Student: The target is UPF0250 protein DKW60_18310 from Pseudomonadota: MSEEQESLIDFPCDFMIKAMGKTDSDFHQNVVEIGHRHDPKFDVTRIVARESKNGTYTSLSVTVYAESKPHLDKIYQDLFDNEHVLWAL

The starting nanobody, numbered sequentially rather than by an antibody scheme, is: QVQLVESGGGSVQAGGSLRLSCAASGYTSSIKYVAWFRQAPGKGDERVAVIDTANGRTNYADSVKGRFTISQDNAKNTVYLQMNSLKPEDTALYYCASAQLDSYGEPLMNWGQGTQVTVSS

In silico complex, binder last:
Amino acid sequence: MSEEQESLIDFPCDFMIKAMGKTDSDFHQNVVEIGHRHDPKFDVTRIVARESKNGTYTSLSVTVYAESKPHLDKIYQDLFDNEHVLWAL
Amino acid sequence: QVQLVESGGGSVQAGGSLRLSCAASGYTSSIKYVAWFRQAPGKGDERVAVIDTANGRTNYADSVKGRFTISQDNAKNTVYLQMNSLKPEDTALYYCASAQLDSYGEPLMNWGQGTQVTVSS
Repeated sequence: MSEEQESLIDFPCDFMIKAMGKTDSDFHQNVVEIGHRHDPKFDVTRIVARESKNGTYTSLSVTVYAESKPHLDKIYQDLFDNEHVLWAL
Repeated sequence: QVQLVESGGGSVQAGGSLRLSCAASGYTSSIKYVAWFRQAPGKGDERVAVIDTANGRTNYADSVKGRFTISQDNAKNTVYLQMNSLKPEDTALYYCASAQLDSYGEPLMNWGQGTQVTVSS
């Protein structure tokens, strides 16, 4: 039996965020910039893009090196605050 | 698995107010975000407002900041859009969407059918 409340995530780790935005926008470029801001090893190889079936929206699977829960939360906050990011899951 | 039903649309004179409701049913406990979109005749979709259902954070399109407010009532699984100081330019089909991860960790979006808002001079 655990002696302390268990964390669901063991930091540091590579963490995948699923972001969504409009295909014909600065969405991809803004996600890259947020990734670079928070992960010095971040580059475009850590992003996998997939369009919706209508092509209107793009989903980005974005892998970031997260050092802690507050670090990951700040990445999510920057994504949420970005006008080109519909949401980050 | 998730169904979204909008209500509260109608006709109103410029300067008026309306409150839209987006009621969610089905497998709602994993919904992370709800957003309102609008589509005016001959125009593309515009995201008007979004709410993070866990922490209540919101964001708005510049065109509606200060006039529209998104809010939630988790007990009713309902998200609202309070629209004040309405302008003819706000005339559109308003619909809500939700976002969550499915059991495989992939994005799953759900869309409502929409409710018409018409603002006349």

Tutor: Every structure and binding outcome here is a prediction drawn from a modelled interface, with nothing measured.

Student: Would the A99I variant be predicted to bind less well than the starting design?

Tutor: Yes, far less well. A99, in the binder's CDR3 loop, rests against target W87, and with isoleucine no reliable binding arrangement emerges. The branched side chain probably needs more room than there is. The start remains the template, our best design so far.

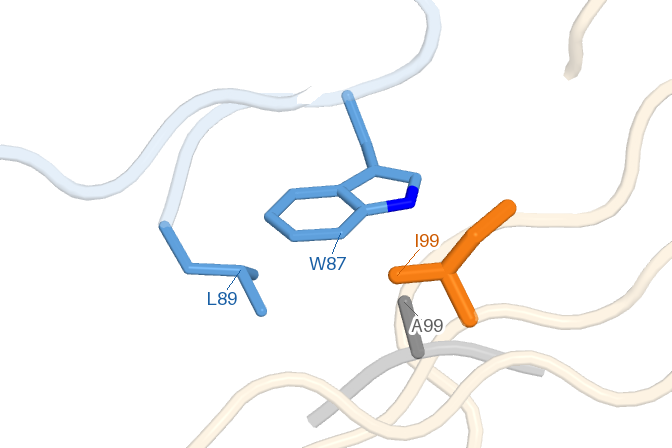
A99I near target W87 and L89, with the old side chain gray, the new one orange and target residues blue. Throughout, dashed lines are the polar contacts of just the one model drawn; a bond that most other predictions lack is treated as absent in the text.

Student: What is the expected affinity change for R57K?

Tutor: None to speak of, so the template stands. Both side chains at this CDR2 position lie against target Q77 and F80, and lysine adds a hydrogen bond to Q77. One long, positive residue apparently substitutes for the other.

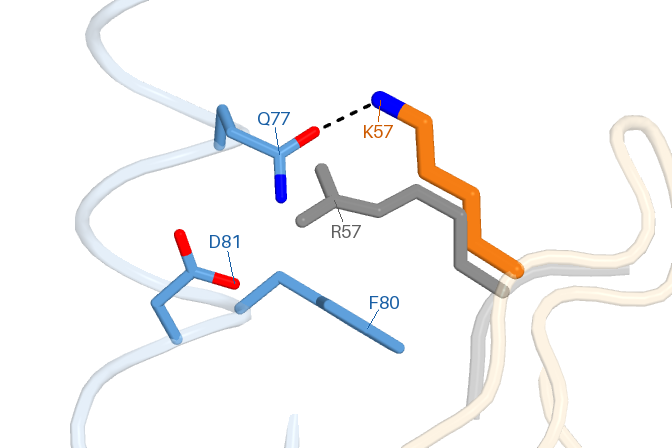
R57K beside target Q77, F80 and D81.

Student: Tell me plainly whether M109Q helps or harms predicted binding.

Tutor: It helps. Glutamine keeps this CDR3 position's contacts with target M20 and W87 and adds a hydrogen bond to W87. An amide with roughly methionine's reach seems to suit tryptophan, which offers a polar NH as well as a broad ring. M109Q joins the template.

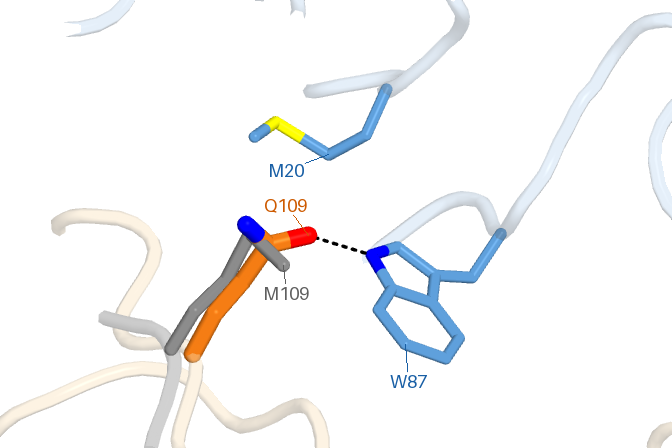
M109Q beside target M20 and W87.

Student: Does L101F reduce the binder's modelled affinity?

Tutor: Yes, it reduces it. In CDR3, L101 touches target K18 and L89; phenylalanine keeps L89 but trades K18 for M1. Binder E106 also loses its salt bridge to target R50, and binder Y33 its packing against target A88. The rigid ring may unsettle its neighbours, and leucine stays.

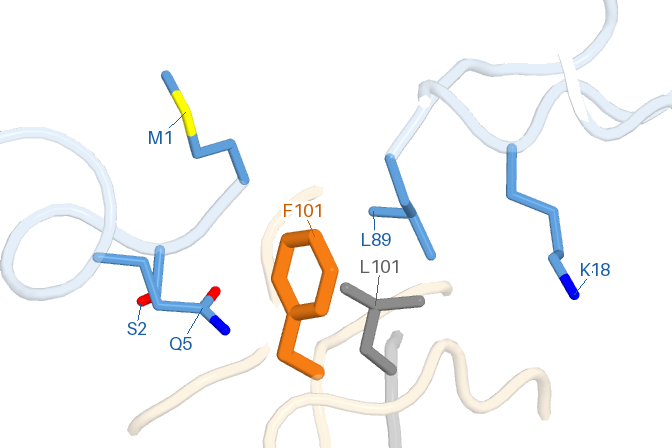
L101F with target M1, K18 and L89.

Student: Would S98G be expected to bind less well than the template?

Tutor: No, about as well. This CDR3 serine only grazes target W87, and glycine makes no lasting contact, though binder F37 now reaches that tryptophan. Serine seems to contribute little directly, but without a gain the mutation is left out.

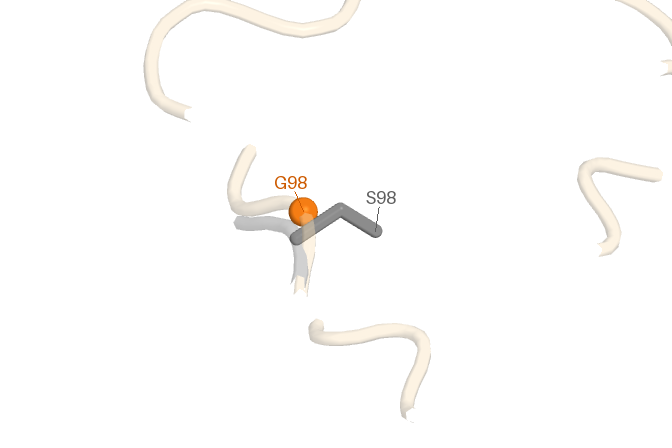
S98G, with no target residue close enough to draw.

Student: How is affinity expected to change with G105D?

Tutor: It falls sharply, so glycine stays. The backbone of G105 in CDR3 hydrogen-bonds to target K18, while the variant cannot be placed on the target with confidence. An acid looks attractive near target K18 and R50, but the loop may depend on glycine's small size or backbone freedom.

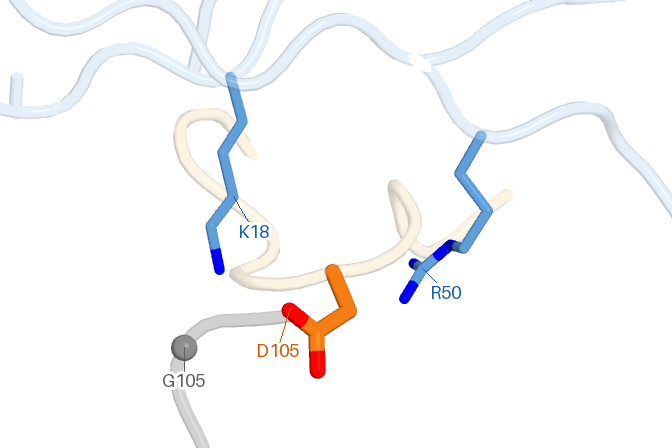
G105D laid onto the earlier design's pose, near target K18 and R50.

Student: Does Y33K help or harm binding in the prediction?

Tutor: Neither, really. In CDR1, Y33 lies against target F80, W87, A88 and L89 and hydrogen-bonds to the A88 backbone. Lysine keeps that bond and the W87 and L89 packing, which may be enough. Elsewhere, contacts come and go: binder A97 gains target W87, while binder W111 loses target Y57. The template is unchanged.

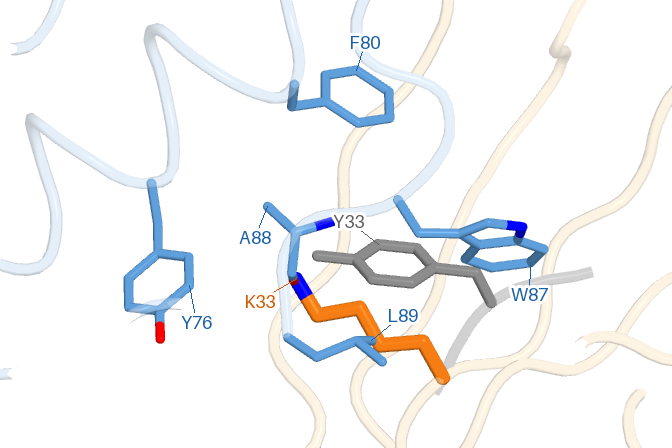
Y33K among target F80, W87, A88 and L89.

Student: Does R57H lower the computed affinity?

Tutor: No, it leaves it as is. In the current template, binder R57 hydrogen-bonds to target Q77 and leans on Q77 and F80. Histidine retains the bond and the F80 contact. The salt bridge from binder E106 to target R50 disappears without evident cost. Arginine stays, though the position looks tolerant.

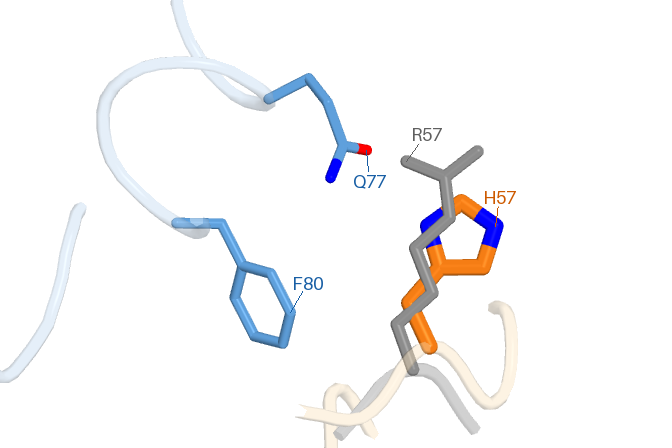
R57H beside target Q77 and F80.

Student: Would V34M be predicted to bind less well than the template?

Tutor: No, it would bind better, and it is carried forward. Neither residue at this CDR1 position holds a contact with the target. However, binder K32 gains a hydrogen bond to the backbone of target A88, and framework residue F37 settles against target W87. The effect is presumably indirect, perhaps through altered packing inside the nanobody.

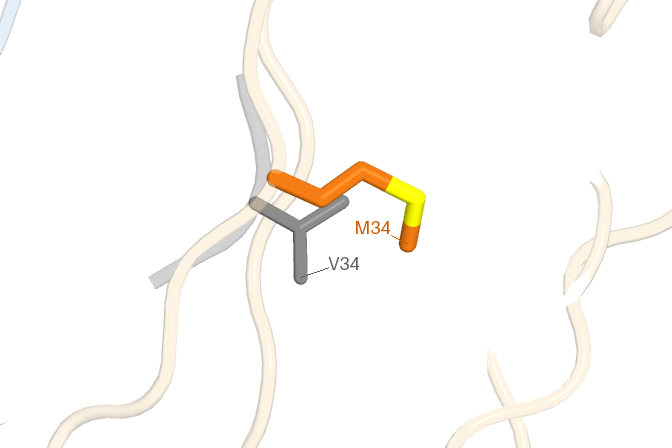
V34M, with no target residue near enough to show.

Student: What affinity change is expected from L101F on this new template?

Tutor: A decrease, so it is set aside again. Leucine and phenylalanine both touch target L89, but binder K32 loses its bond to target A88, and binder A35 and F37 lose target W87. As in the earlier trial, the ring seems to cost contacts elsewhere.

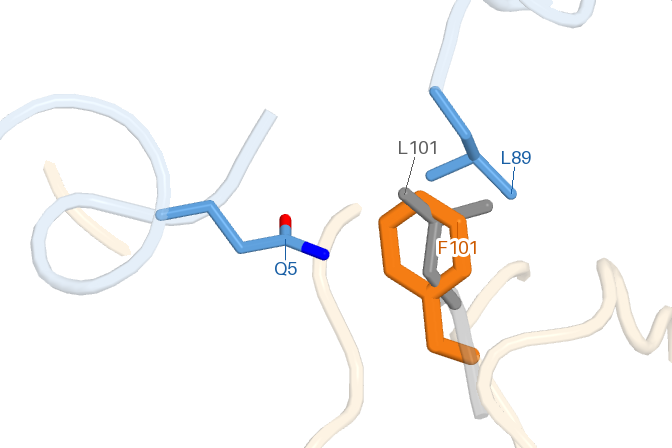
L101F near target Q5 and L89.

Student: Plainly, is Q109M predicted to help or harm?

Tutor: To harm. Restoring methionine preserves packing with target M20 and W87 but removes the hydrogen bond to W87, along with binder K32's bond to target A88. This supports the idea that the amide matters, and the template keeps Q109.

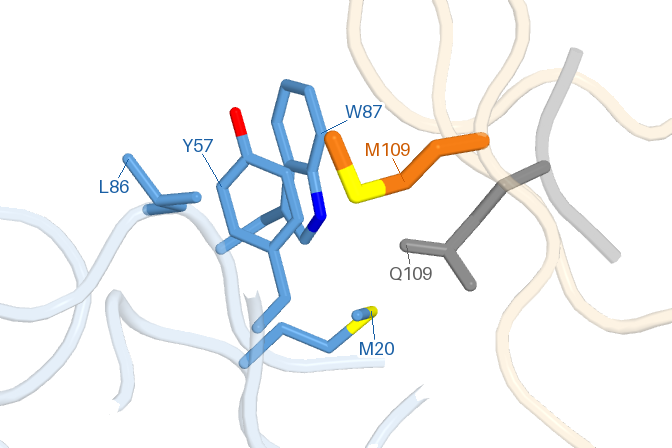
Q109M with target M20, Y57, L86 and W87.

Student: Does N59I reduce the predicted affinity?

Tutor: Yes, it does. N59 in CDR2 touches target F80 and hydrogen-bonds to its backbone; isoleucine keeps only the packing. Other contacts rearrange, including loss of the bond from binder K32 to target A88. A hydrocarbon side chain cannot pair with a polar backbone group, which plausibly explains the drop. Asparagine stays.

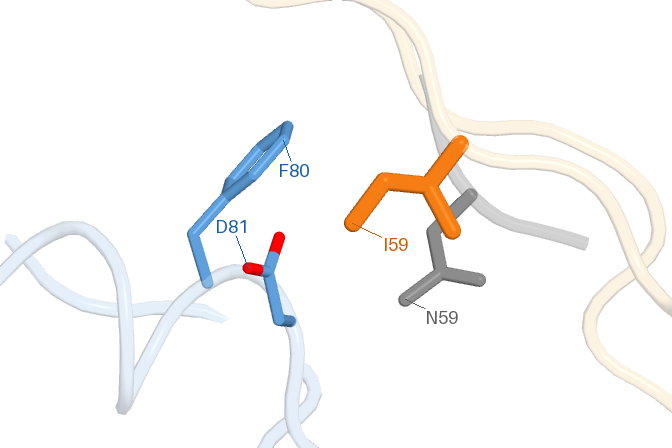
N59I beside target F80 and D81.

Student: Would V50P bind less well than the template in the model?

Tutor: No, about as well. Valine and proline at this CDR2 position both sit against target F80, so a compact nonpolar surface may suffice. Among other shifts, binder R47 gains a bond to the backbone of target N82 and loses its packing with target L86. The template keeps valine.

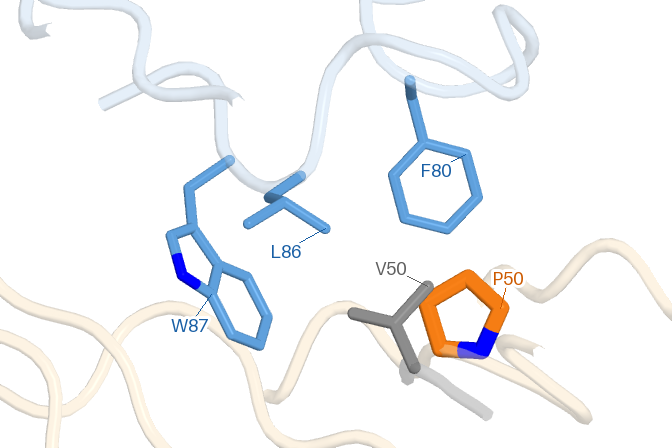
V50P near target F80, L86 and W87.

Student: What is the expected affinity change for L101Y?

Tutor: A decrease. Tyrosine keeps leucine's contact with target L89 and even hydrogen-bonds to its backbone, but binder K32 loses its bond to target A88. Both aromatics tried here fare worse, suggesting a poor fit that an added hydrogen bond cannot offset. Leucine remains.

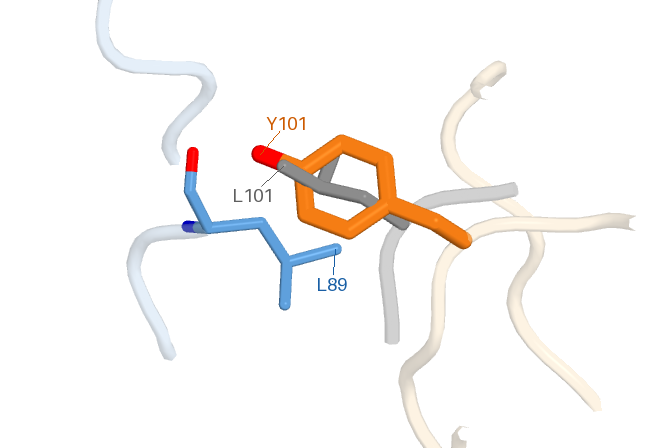
L101Y beside target L89.

Student: Tell me whether Y33E helps or harms computed binding.

Tutor: Neither, really, so it is not adopted. Glutamate still touches target W87 and L89 but gives up tyrosine's contacts with F80 and A88, including the backbone bond. The nanobody shifts, bringing its R47 onto target F80 and its R57 onto target Y76, which may compensate.

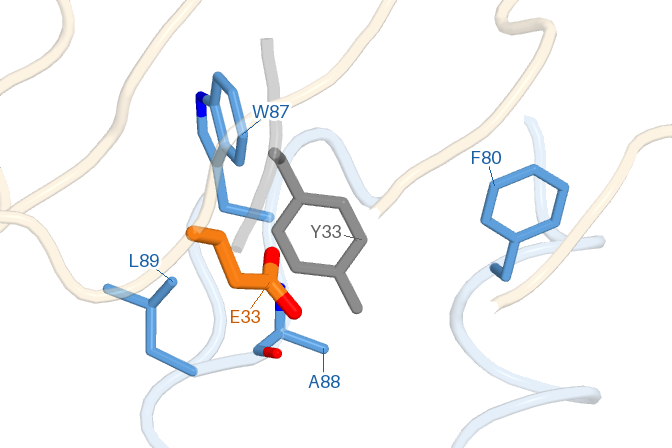
Y33E among target F80, W87, A88 and L89.

Student: Does Y33Q reduce the modelled affinity?

Tutor: No, it raises it, and Y33Q enters the template. Glutamine keeps the packing with target F80 and W87 and the bond to the A88 backbone, while shedding tyrosine's packing with A88 and L89. Binder K32 also loses its bond to target A88. A slimmer, neutral hydrogen-bond donor may suit this strand, but the contacts alone do not explain the gain.

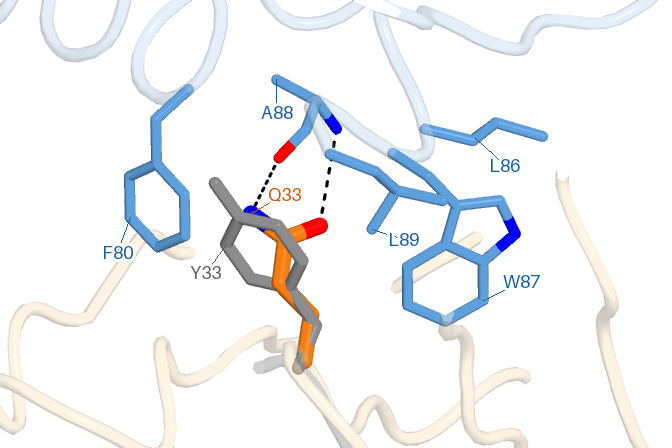
Y33Q among target F80, L86, W87, A88 and L89.

Student: Would Q33I be expected to bind less well than that template?

Tutor: Yes, less well, so glutamine stays. Isoleucine still meets target F80 and W87 but lacks the bond to A88, and binder Q109 loses its bond to target W87. Those polar losses may be responsible, although glutamate shows that a shifted pose can manage without the A88 bond.

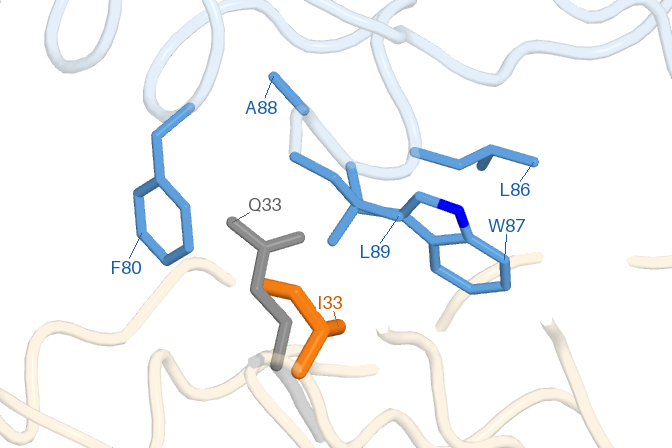
Q33I among target F80, L86, W87, A88 and L89.

Student: Which design comes out best overall?

Tutor: The one carrying Y33Q/V34M/M109Q, predicted to bind far better than the start, with a confidently modelled interface: QVQLVESGGGSVQAGGSLRLSCAASGYTSSIKQMAWFRQAPGKGDERVAVIDTANGRTNYADSVKGRFTISQDNAKNTVYLQMNSLKPEDTALYYCASAQLDSYGEPLQNWGQGTQVTVSS

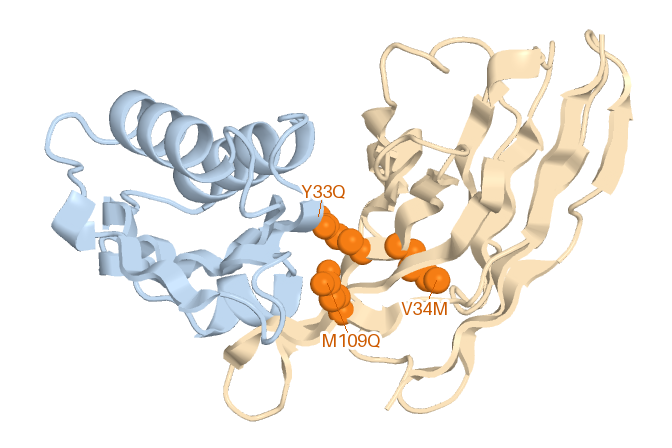
The whole final complex, with the target pale blue, the binder pale orange and the side chains of Y33Q/V34M/M109Q as orange spheres.

Student: So what does this target want from a binder?

Tutor: The predictions favor close packing around the target's helix residue F80 and its strand from L86 to L89, secured by hydrogen bonds. Neutral amides do well: binder Q33 bonds to the backbone of target A88, binder N59 to that of target F80 and D81, and binder Q109 to target W87.

Around them, binder A35, F37, A97 and A99 enclose target W87, binder L101 meets target L89, and binder R47 bonds to the backbone of target V85 and L86. The binder's acidic E106 pairs with target K18 and R50. Methionine is favored at binder position 34, apparently as indirect support, while positions 50, 57 and 98 tolerate the mutations tried.

In the binder, the predictions favor keeping alanine at 99 and glycine at 105, and avoiding aromatic rings at 101 or nonpolar replacements for the amides at 33, 59 and 109.